# A nanobody against a Prevotella DUF4878 protein

The target is a DUF4878 domain-containing protein from unclassified Prevotella.

Target sequence: MSIIGCQESEETKIKDCIMSFGKAFFNYNMKETLGLCTPESKKHIAYLSSIITEDDLSILKSNPEEAQIEIKNIQMSSGDTSCITTIEIDNWLSIYSIDNPGKFINRRTLTLKLVKRNGKWLVDFRKEDLPQNEKSNPD

Starting nanobody, numbered sequentially along the chain: EVQLVESGGGLVQTGGSLRLSCTASGSLSSFLPMGWYRQVPGTQYELVAGILDTGETFYEDSVKGRFTISRDNAKNTLYLQMNSLKPEDTGMYYCAGGHIVVQSSSWGQGTQVTVSS

Computed backbone of the complex, before any changes:
């Protein structure tokens, strides 16, 4: 058995965190999502959980395929205690408001920040990472 | 289906206190997160304070140190103690949470808080 270097082990942990968070968050498994983010992020995840309506759930059920996530890039900080990842998400129902039904987005590229806390990689999800209404802009 | 009913809003002077209550028709343990939200007309809902099933609490920065969220599971009631109220705290306050089983959210009808100068 070879000894795997710390760098390789950390890369695997980071990728696992990104994929686990992405699969949970973009498919609205909010309990799992809460366990993969920093304490400071939890208020934003709670907000999203509170705006999912029965109409949104109907829209989700109308599409048999879940959102798919692909890691495009991981850029480590100096000191290796944080990183920025670029991910591509396919087939995502973007839920941004309790007053409006969610919208399917065929493909979106997003940037997320991860930080290492007590030996565990967590997503640092900020208010600006929340889905937003794009009706007046790039849609 | 769990219903949420808020009470305790009203008119209060700057510096005053109010205690909001939210009573659920079923067990609060049916909600993964629960929280208090407020809305000033023409704006998005703002999460004021939340509490997780683990008991962990979180607050919007503008209310930290002034507001305290708590719950009493035996009474199926969520509370928001609001101290040192400011005119900027004026708004309709809602109790809401994501339901673990149904996965959709439940929201109350709201209770008005008005803080006069």
């Amino acid at each position: 058995m070879s000894i795997i270097g710390c760098q390789e082990s950390e890369e695997t942990k980071i990728k696992d965190c990104i994929m686990s968070f992405g699969k949970a968050f973009f498919n609205y498994n909010m309990k799992e999502t809460l366990g993969l983010c920093t304490p400071e992020s939890k208020k934003h995840i709670a907000y999203l959980s509170s705006i999912i309506t029965e109409d949104d759930l109907s829209i989700l059920k109308s599409n048999p395929e879940e959102a798919q996530i692909e890691i495009k890039n991981i850029q480590m900080s100096s000191g290796d205690t944080s990183c920025i990842t670029t991910i591509e998400i396919d087939n995502w129902l973007s839920i941004y408001s309790i007053d409006n039904p969610g919208k399917f987005i065929n493909r979106r590229t997003l940037t997320l920040k991860l930080v290492k806390r007590n030996g565990k990689w967590l997503v640092d999800f900020r208010k600006e990472d929340l889905p937003q209404n794009e009706k007046s802009n790039p849609d | 289906e769990v219903q949420l009913v808020e009470s305790g809003g009203g008119l209060v002077q700057t510096g005053g206190s109010l205690r909001l209550s939210c009573t659920a028709s079923g067990s609060l343990s049916s909600f993964l997160p629960m929280g208090w939200y407020r809305q000033v007309p023409g704006t998005q809902y703002e999460l004021v304070a939340g509490i997780l099933d683990t008991g962990e609490t979180f607050y919007e920065d503008s209310v930290k140190g002034r507001f305290t969220i708590s719950r009493d599971n035996a009474k199926n009631t969520l509370y928001l103690q609001m101290n040192s109220l400011k005119p900027e705290d004026t708004g309709m306050y809602y109790c809401a949470g994501g339901h673990i089983v149904v996965q959709s959210s439940s929201w109350g009808q709201g209770t008005q808080v008005t803080v006069s100068s």

All structures and binding outcomes here are computed by a model, and none has been measured.

## The three CDR loops

Step 1 makes the change S105N in the binder's CDR3, and predicted binding is weaker than for the starting design. Ser105 lies against target Ser50, hydrogen bonds to the backbone of Ser50 and Ile52, and pairs its own backbone with that of Ile52. With asparagine the model cannot place the nanobody reliably. The larger amide may not fit so close to the target's main chain.

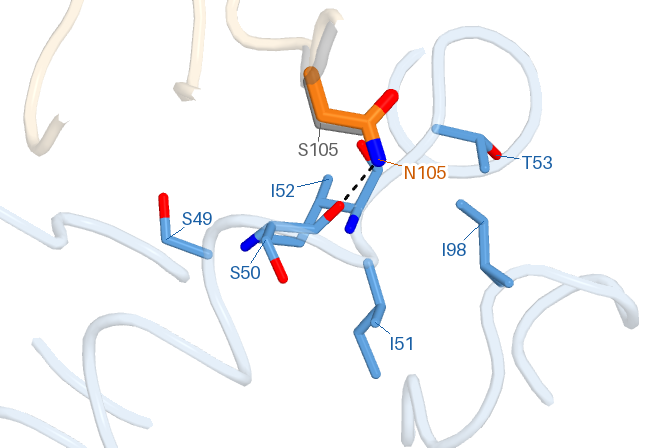
S105N beside target Ser50 and Ile52, with the old side chain in gray, the new one in orange and target residues in blue. In every panel, a dashed line is a polar contact in that particular model; only those that persist from model to model count as bonds in the text.

Step 2 tries L32F in CDR1, and predicted binding is essentially unchanged. Phenylalanine meets target Lys31 and Leu34 just as leucine does, so the ring finds no new partner. Elsewhere, binder Tyr37 loses its hydrogen bond to target Ser50, and binder Tyr45 loses touch with target Ile98. The starting design remains the current lead.

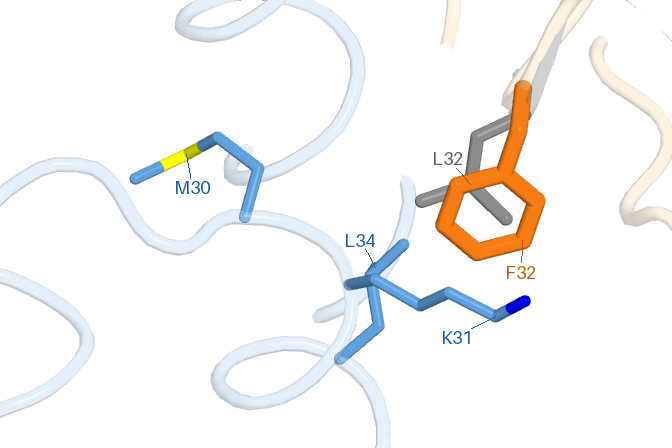
L32F with target Met30, Lys31 and Leu34.

Step 3 introduces F58Q in CDR2, and the modelled interface deteriorates sharply. Phe58 rests on target Lys43 and Ala46, whereas the glutamine variant has no dependable placement. A ring can cover an alanine methyl and the hydrocarbon stem of a lysine, which a flexible, polar amide probably does poorly.

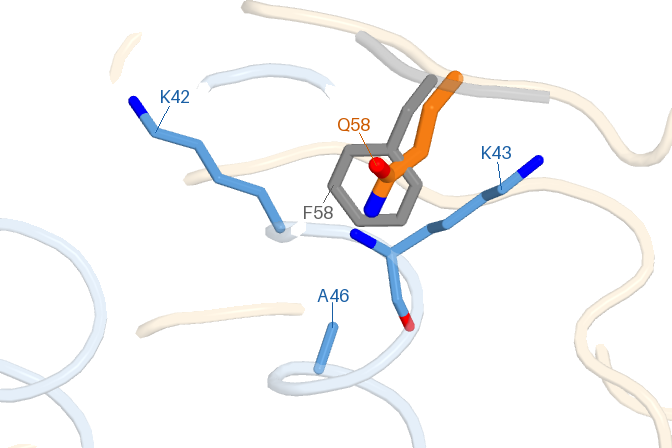
F58Q with target Lys42, Lys43 and Ala46.

## CDR3 beside target Ser50 and Ile52

With Q103G in step 4, the modelled interface improves. Both glutamine and glycine only graze target Ile52 and Leu57, so direct contacts do not explain the gain. Glycine may let the loop adopt a backbone shape that suits its neighbours. This design becomes the current lead.

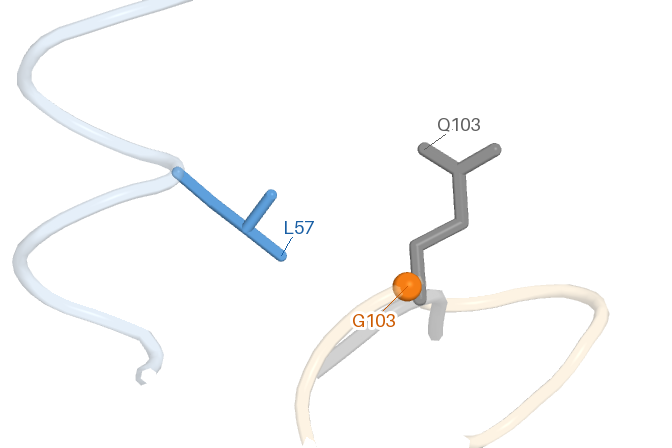
Q103G near target Leu57.

Step 5 tests S105A, and the predicted effect is negative. Alanine keeps the contact with target Ser50 and the backbone pairing with Ile52, but has no hydroxyl to bond with the backbone of either. That loss plausibly accounts for the drop, despite a new contact between binder Val102 and target Tyr28.

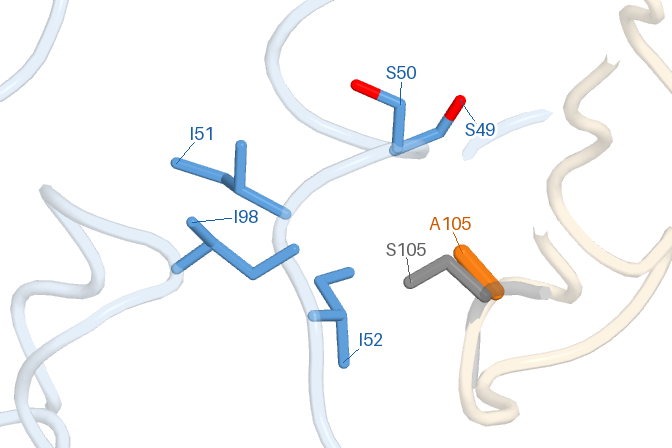
S105A against the target stretch from Ser49 to Ile52.

Step 6 puts in S105L, which is predicted to bind much worse. Serine's hydrogen bonds to target Ser50 and Ile52 give way to an uncertain binding arrangement. Leucine is both bulky and without a hydroxyl, and together with the asparagine result this suggests a cramped site. The current lead keeps Ser105.

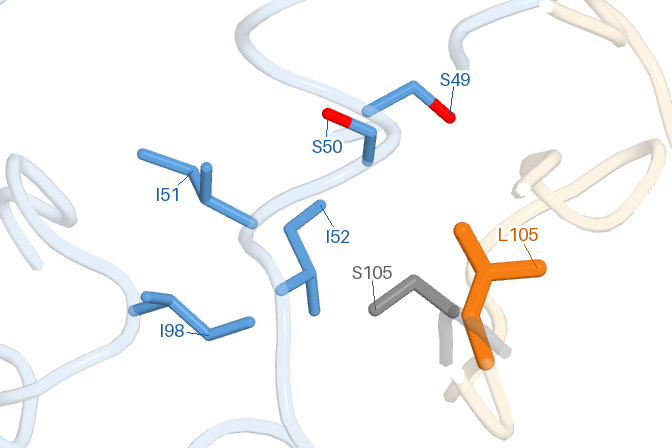
S105L against target Ser49, Ser50, Ile51 and Ile52.

## Across the binding face

Step 7 combines P33D, L52E, S104A and S105V, and predicted binding is far weaker. In the current lead, Pro33 sits on target Ala46, binder Leu52 brushes target Leu34 and Lys42, and Ser104 meets target Thr53 and Glu54. The variant settles into no trustworthy position. Acids near nonpolar surface and a branched residue at 105 are both plausible causes, but cannot be separated.

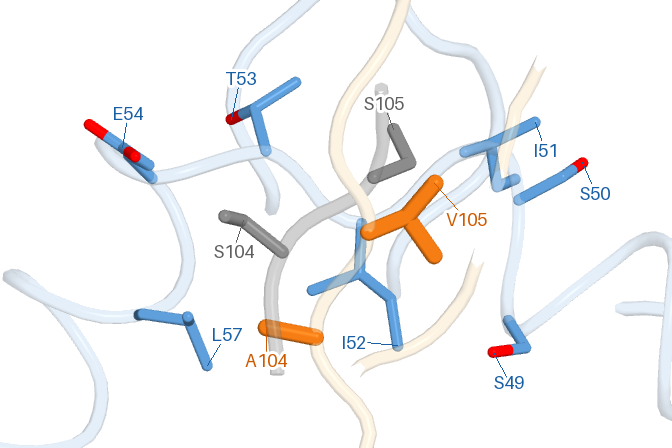
S105V and S104A along the target stretch from Ser49 to Leu57.

Step 8 brings together E56Y, Y59F, G98M and V102D, with a strongly negative predicted effect. Tyr56 lies against target Pro39 and Lys42 but forfeits glutamate's salt bridge to Lys42, and Asp102 puts a negative charge near target Glu54. Met98 reaches target Met30 and Ser49, while position 59 stays marginal to the interface. The poorer charge pairing may outweigh the added packing, though no change is isolated.

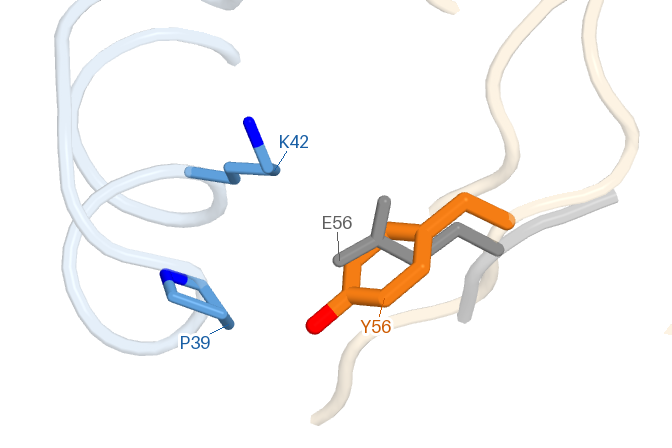
E56Y with target Pro39 and Lys42.

In step 9, L52I, F58V, Y59H and S104Y go in together, and the modelled interface deteriorates greatly. The model is unsure where this variant sits, so its contacts cannot be read. Removing the Phe58 ring from target Lys43 and Ala46 echoes step 3, but the other changes may contribute.

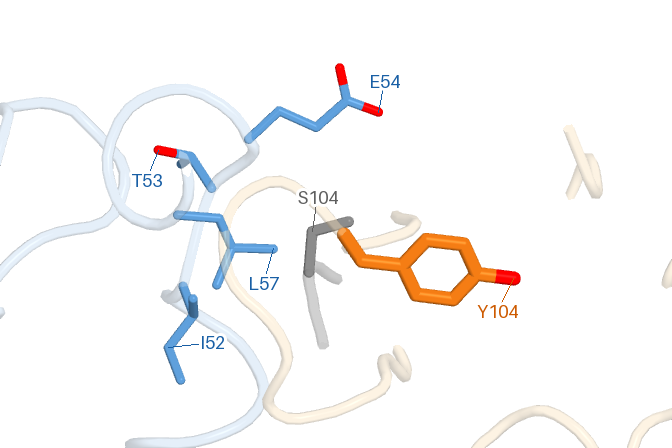
S104Y near target Ile52, Thr53, Glu54 and Leu57, with the variant laid onto the earlier design's pose.

Step 10 applies L28I, P33I, S104H and S105A, and the predicted effect is neutral. Binder position 28 has no lasting contact either way. Ile33 extends from target Ala46 to Leu34, which binder Leu52 now also contacts, and His104 adds target Leu57. This extra packing may offset the missing Ser105 hydroxyl. The current lead stays.

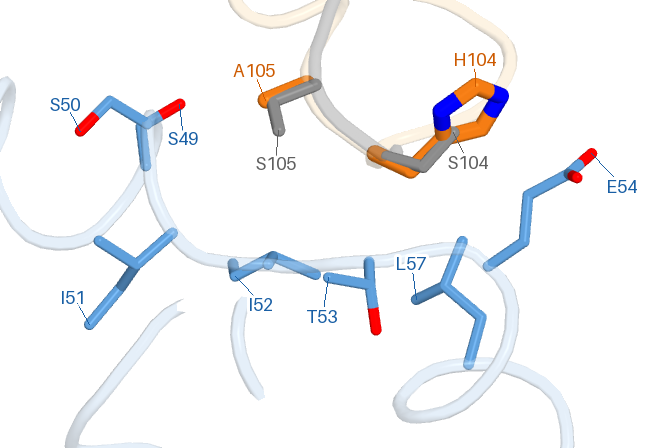
S104H and S105A with target Ser50, Ile52, Thr53, Glu54 and Leu57.

The step 11 variant carries L32D, G98K, G103S and S104K, and is predicted to bind far worse. No reliable complex emerges. Leu32 in the current lead covers target Met30, Lys31 and Leu34, a largely hydrocarbon surface that should suit aspartate poorly. The new lysines and the loss of Gly103 could also be responsible.

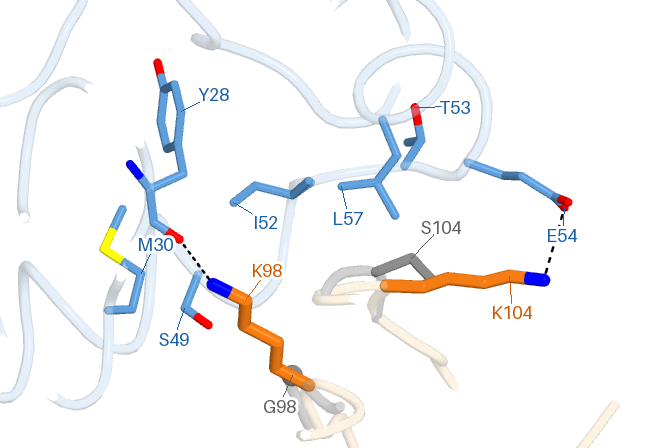
S104K and G98K with target Tyr28, Met30, Ser49, Ile52, Thr53, Glu54 and Leu57.

## CDR3 between target Tyr28 and Leu57

Step 12 makes the single change G98Y, and predicted binding is stronger. Glycine scarcely reaches target Ser49, while tyrosine lies against Met30, Ser49 and Ile52 and hydrogen bonds to the backbone of Tyr28. The ring appears to fill unused space. Binder Tyr37 trades its bond to target Ser50 for one to the Ala46 backbone, and binder Leu32 slips off target Leu34. Tyr98 joins Gly103 in the current lead.

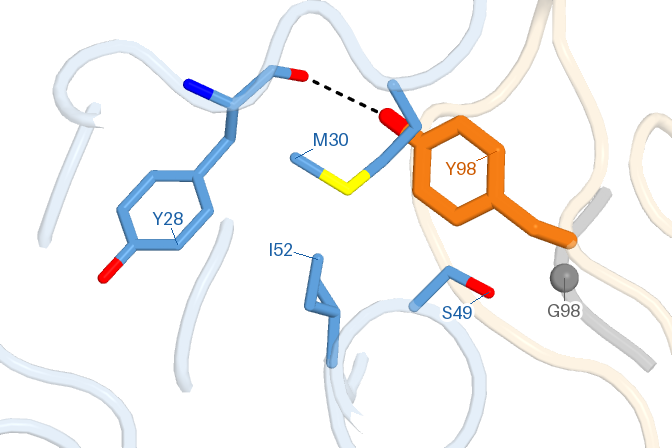
G98Y among target Tyr28, Met30, Ser49 and Ile52.

Step 13 tries G103P, and the modelled interface deteriorates markedly. Proline makes only a glancing contact with target Leu57, and neighbouring binder Ser104 loses target Thr53 and Leu57. Proline restricts the backbone, so this fits the idea that position 103 needs freedom to set up the next residue.

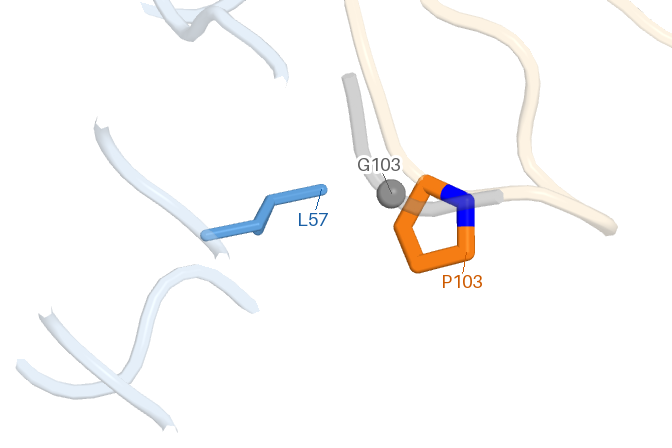
G103P near target Leu57.

Step 14 combines P33I, V102K, S104F and S105A, and the predicted effect is positive. Phe104 spans target Ile52, Thr53, Glu54 and Leu57, while Ile33 and binder Leu32 and Leu52 close around target Leu34. Lys102, like valine, only skims target Leu57. Ala105 retains the backbone pairing without the hydroxyl bonds, and Tyr98 loses its links to target Tyr28 and Ile52.

Broader nonpolar packing may explain the gain, but no single change can claim it. Step 10 also had P33I and S105A without a gain, so Lys102, Phe104 or the presence of Tyr98 may matter. All four changes enter the current lead.

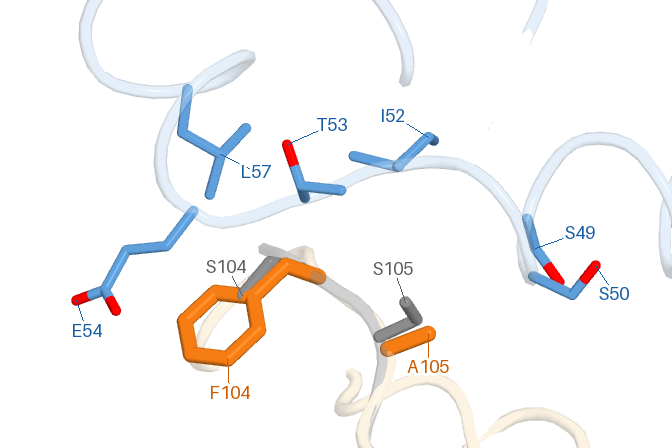
S104F and S105A with target Ser50, Ile52, Thr53, Glu54 and Leu57.

Y98F in step 15 leaves predicted binding about level. Phenylalanine keeps target Met30 and Ser49 and regains Ile52, while binder Tyr45 shifts from target Ile98 to Tyr47 and Ser50. In this background the ring seems to matter more than the hydroxyl. The current lead retains Tyr98.

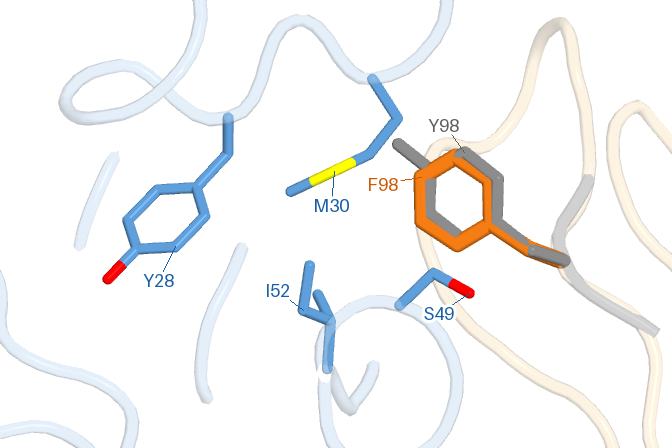
Y98F among target Tyr28, Met30, Ser49 and Ile52.

## Binder position 104 and its neighbours

Step 16 introduces L28I, I100R, K102S and F104H, and the modelled interface holds steady. Histidine covers the same target residues as phenylalanine, from Ile52 to Leu57. Binder positions 28, 100 and 102 have little or no contact before or after, which may be why they tolerate these changes. None is carried forward.

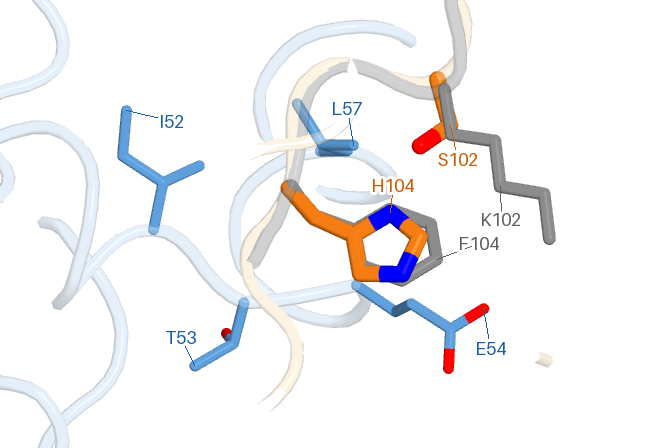
F104H and K102S near target Ile52, Thr53, Glu54 and Leu57.

Step 17 tests F104Y, which is predicted to bind about as well as the current lead. The ring still lies across target Ile52, Thr53, Glu54 and Leu57, and its hydroxyl gains no bond. Binder Tyr45 picks up target Tyr47 and a hydrogen bond to Ser50, without a clear benefit. Phe104 stays.

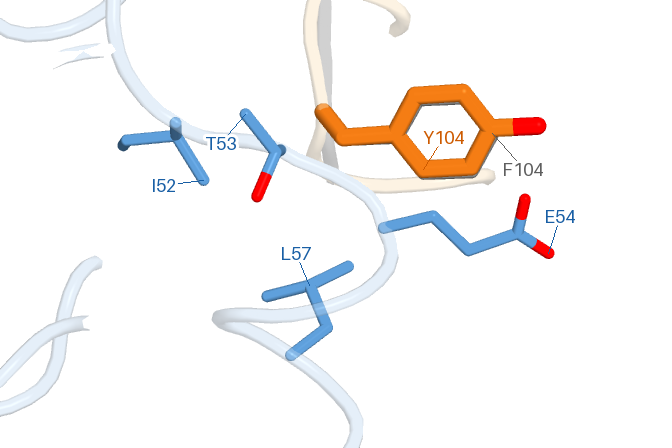
F104Y with target Ile52, Thr53, Glu54 and Leu57.

With F104Q in step 18, the predicted effect is again neutral. Glutamine keeps target Glu54 and Leu57 but lets go of Ile52 and Thr53. An aromatic ring therefore seems unnecessary here, which cautions against crediting Phe104 for step 14. The current lead is unchanged.

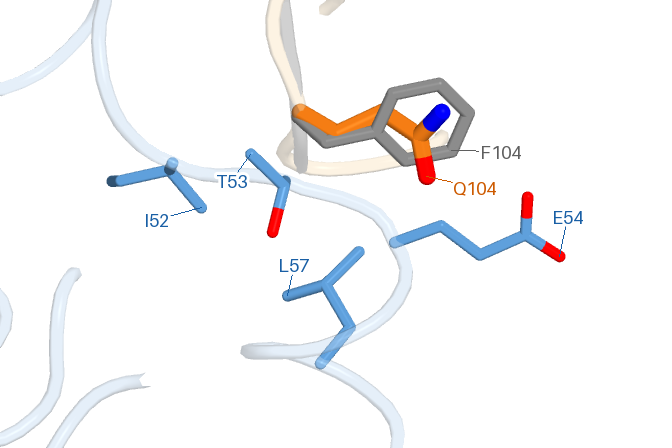
F104Q with target Ile52, Thr53, Glu54 and Leu57.

## What this target wants

The best design comes from step 14. It carries P33I, G98Y, V102K, Q103G, S104F and S105A, and is predicted to bind far better than the start, with a confidently modelled interface.

Final sequence: EVQLVESGGGLVQTGGSLRLSCTASGSLSSFLIMGWYRQVPGTQYELVAGILDTGETFYEDSVKGRFTISRDNAKNTLYLQMNSLKPEDTGMYYCAGYHIVKGFASWGQGTQVTVSS

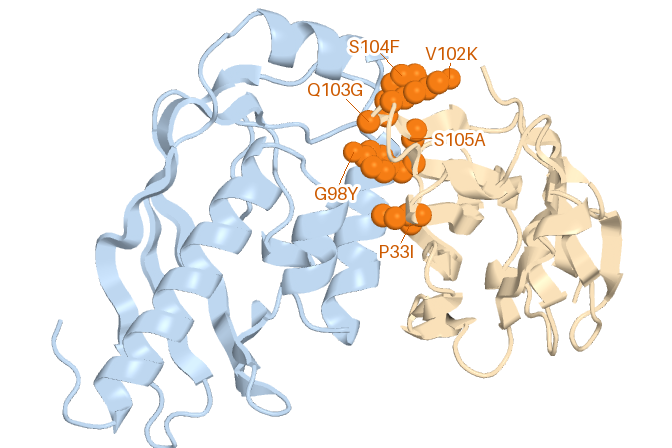
The whole final complex, with the target in pale blue, the binder in pale orange and side chains that differ from the start as orange spheres.

The predictions favor nonpolar cover for the target's helical surface: an aromatic ring at binder 98 against Met30 and Ser49, Phe58 over Lys43 and Ala46, and hydrophobic residues at binder 32, 33 and 52 around Leu34. Binder Glu56 and Asp61 form salt bridges with target Lys42 and Lys43. Framework residues Tyr37, Tyr45, Leu47 and Trp107 also carry the interface, with Tyr37 and Trp107 bonding to the target backbone at Ala46 and Ser50, though none was varied.

In CDR3, the predictions favor glycine at 103 and a small residue at 105, whose backbone pairs with target Ile52. Serine beats alanine as a lone change, so Ala105 may simply be tolerated. Position 104 accepts phenylalanine, tyrosine or glutamine, and histidine in combination.

The predictions disfavor larger side chains at 105, proline at 103 and loss of the ring at 58. With less certainty, since these come only from combined changes, they also disfavor charges against the nonpolar patches, an acid near target Glu54 and giving up the salt bridge to target Lys42.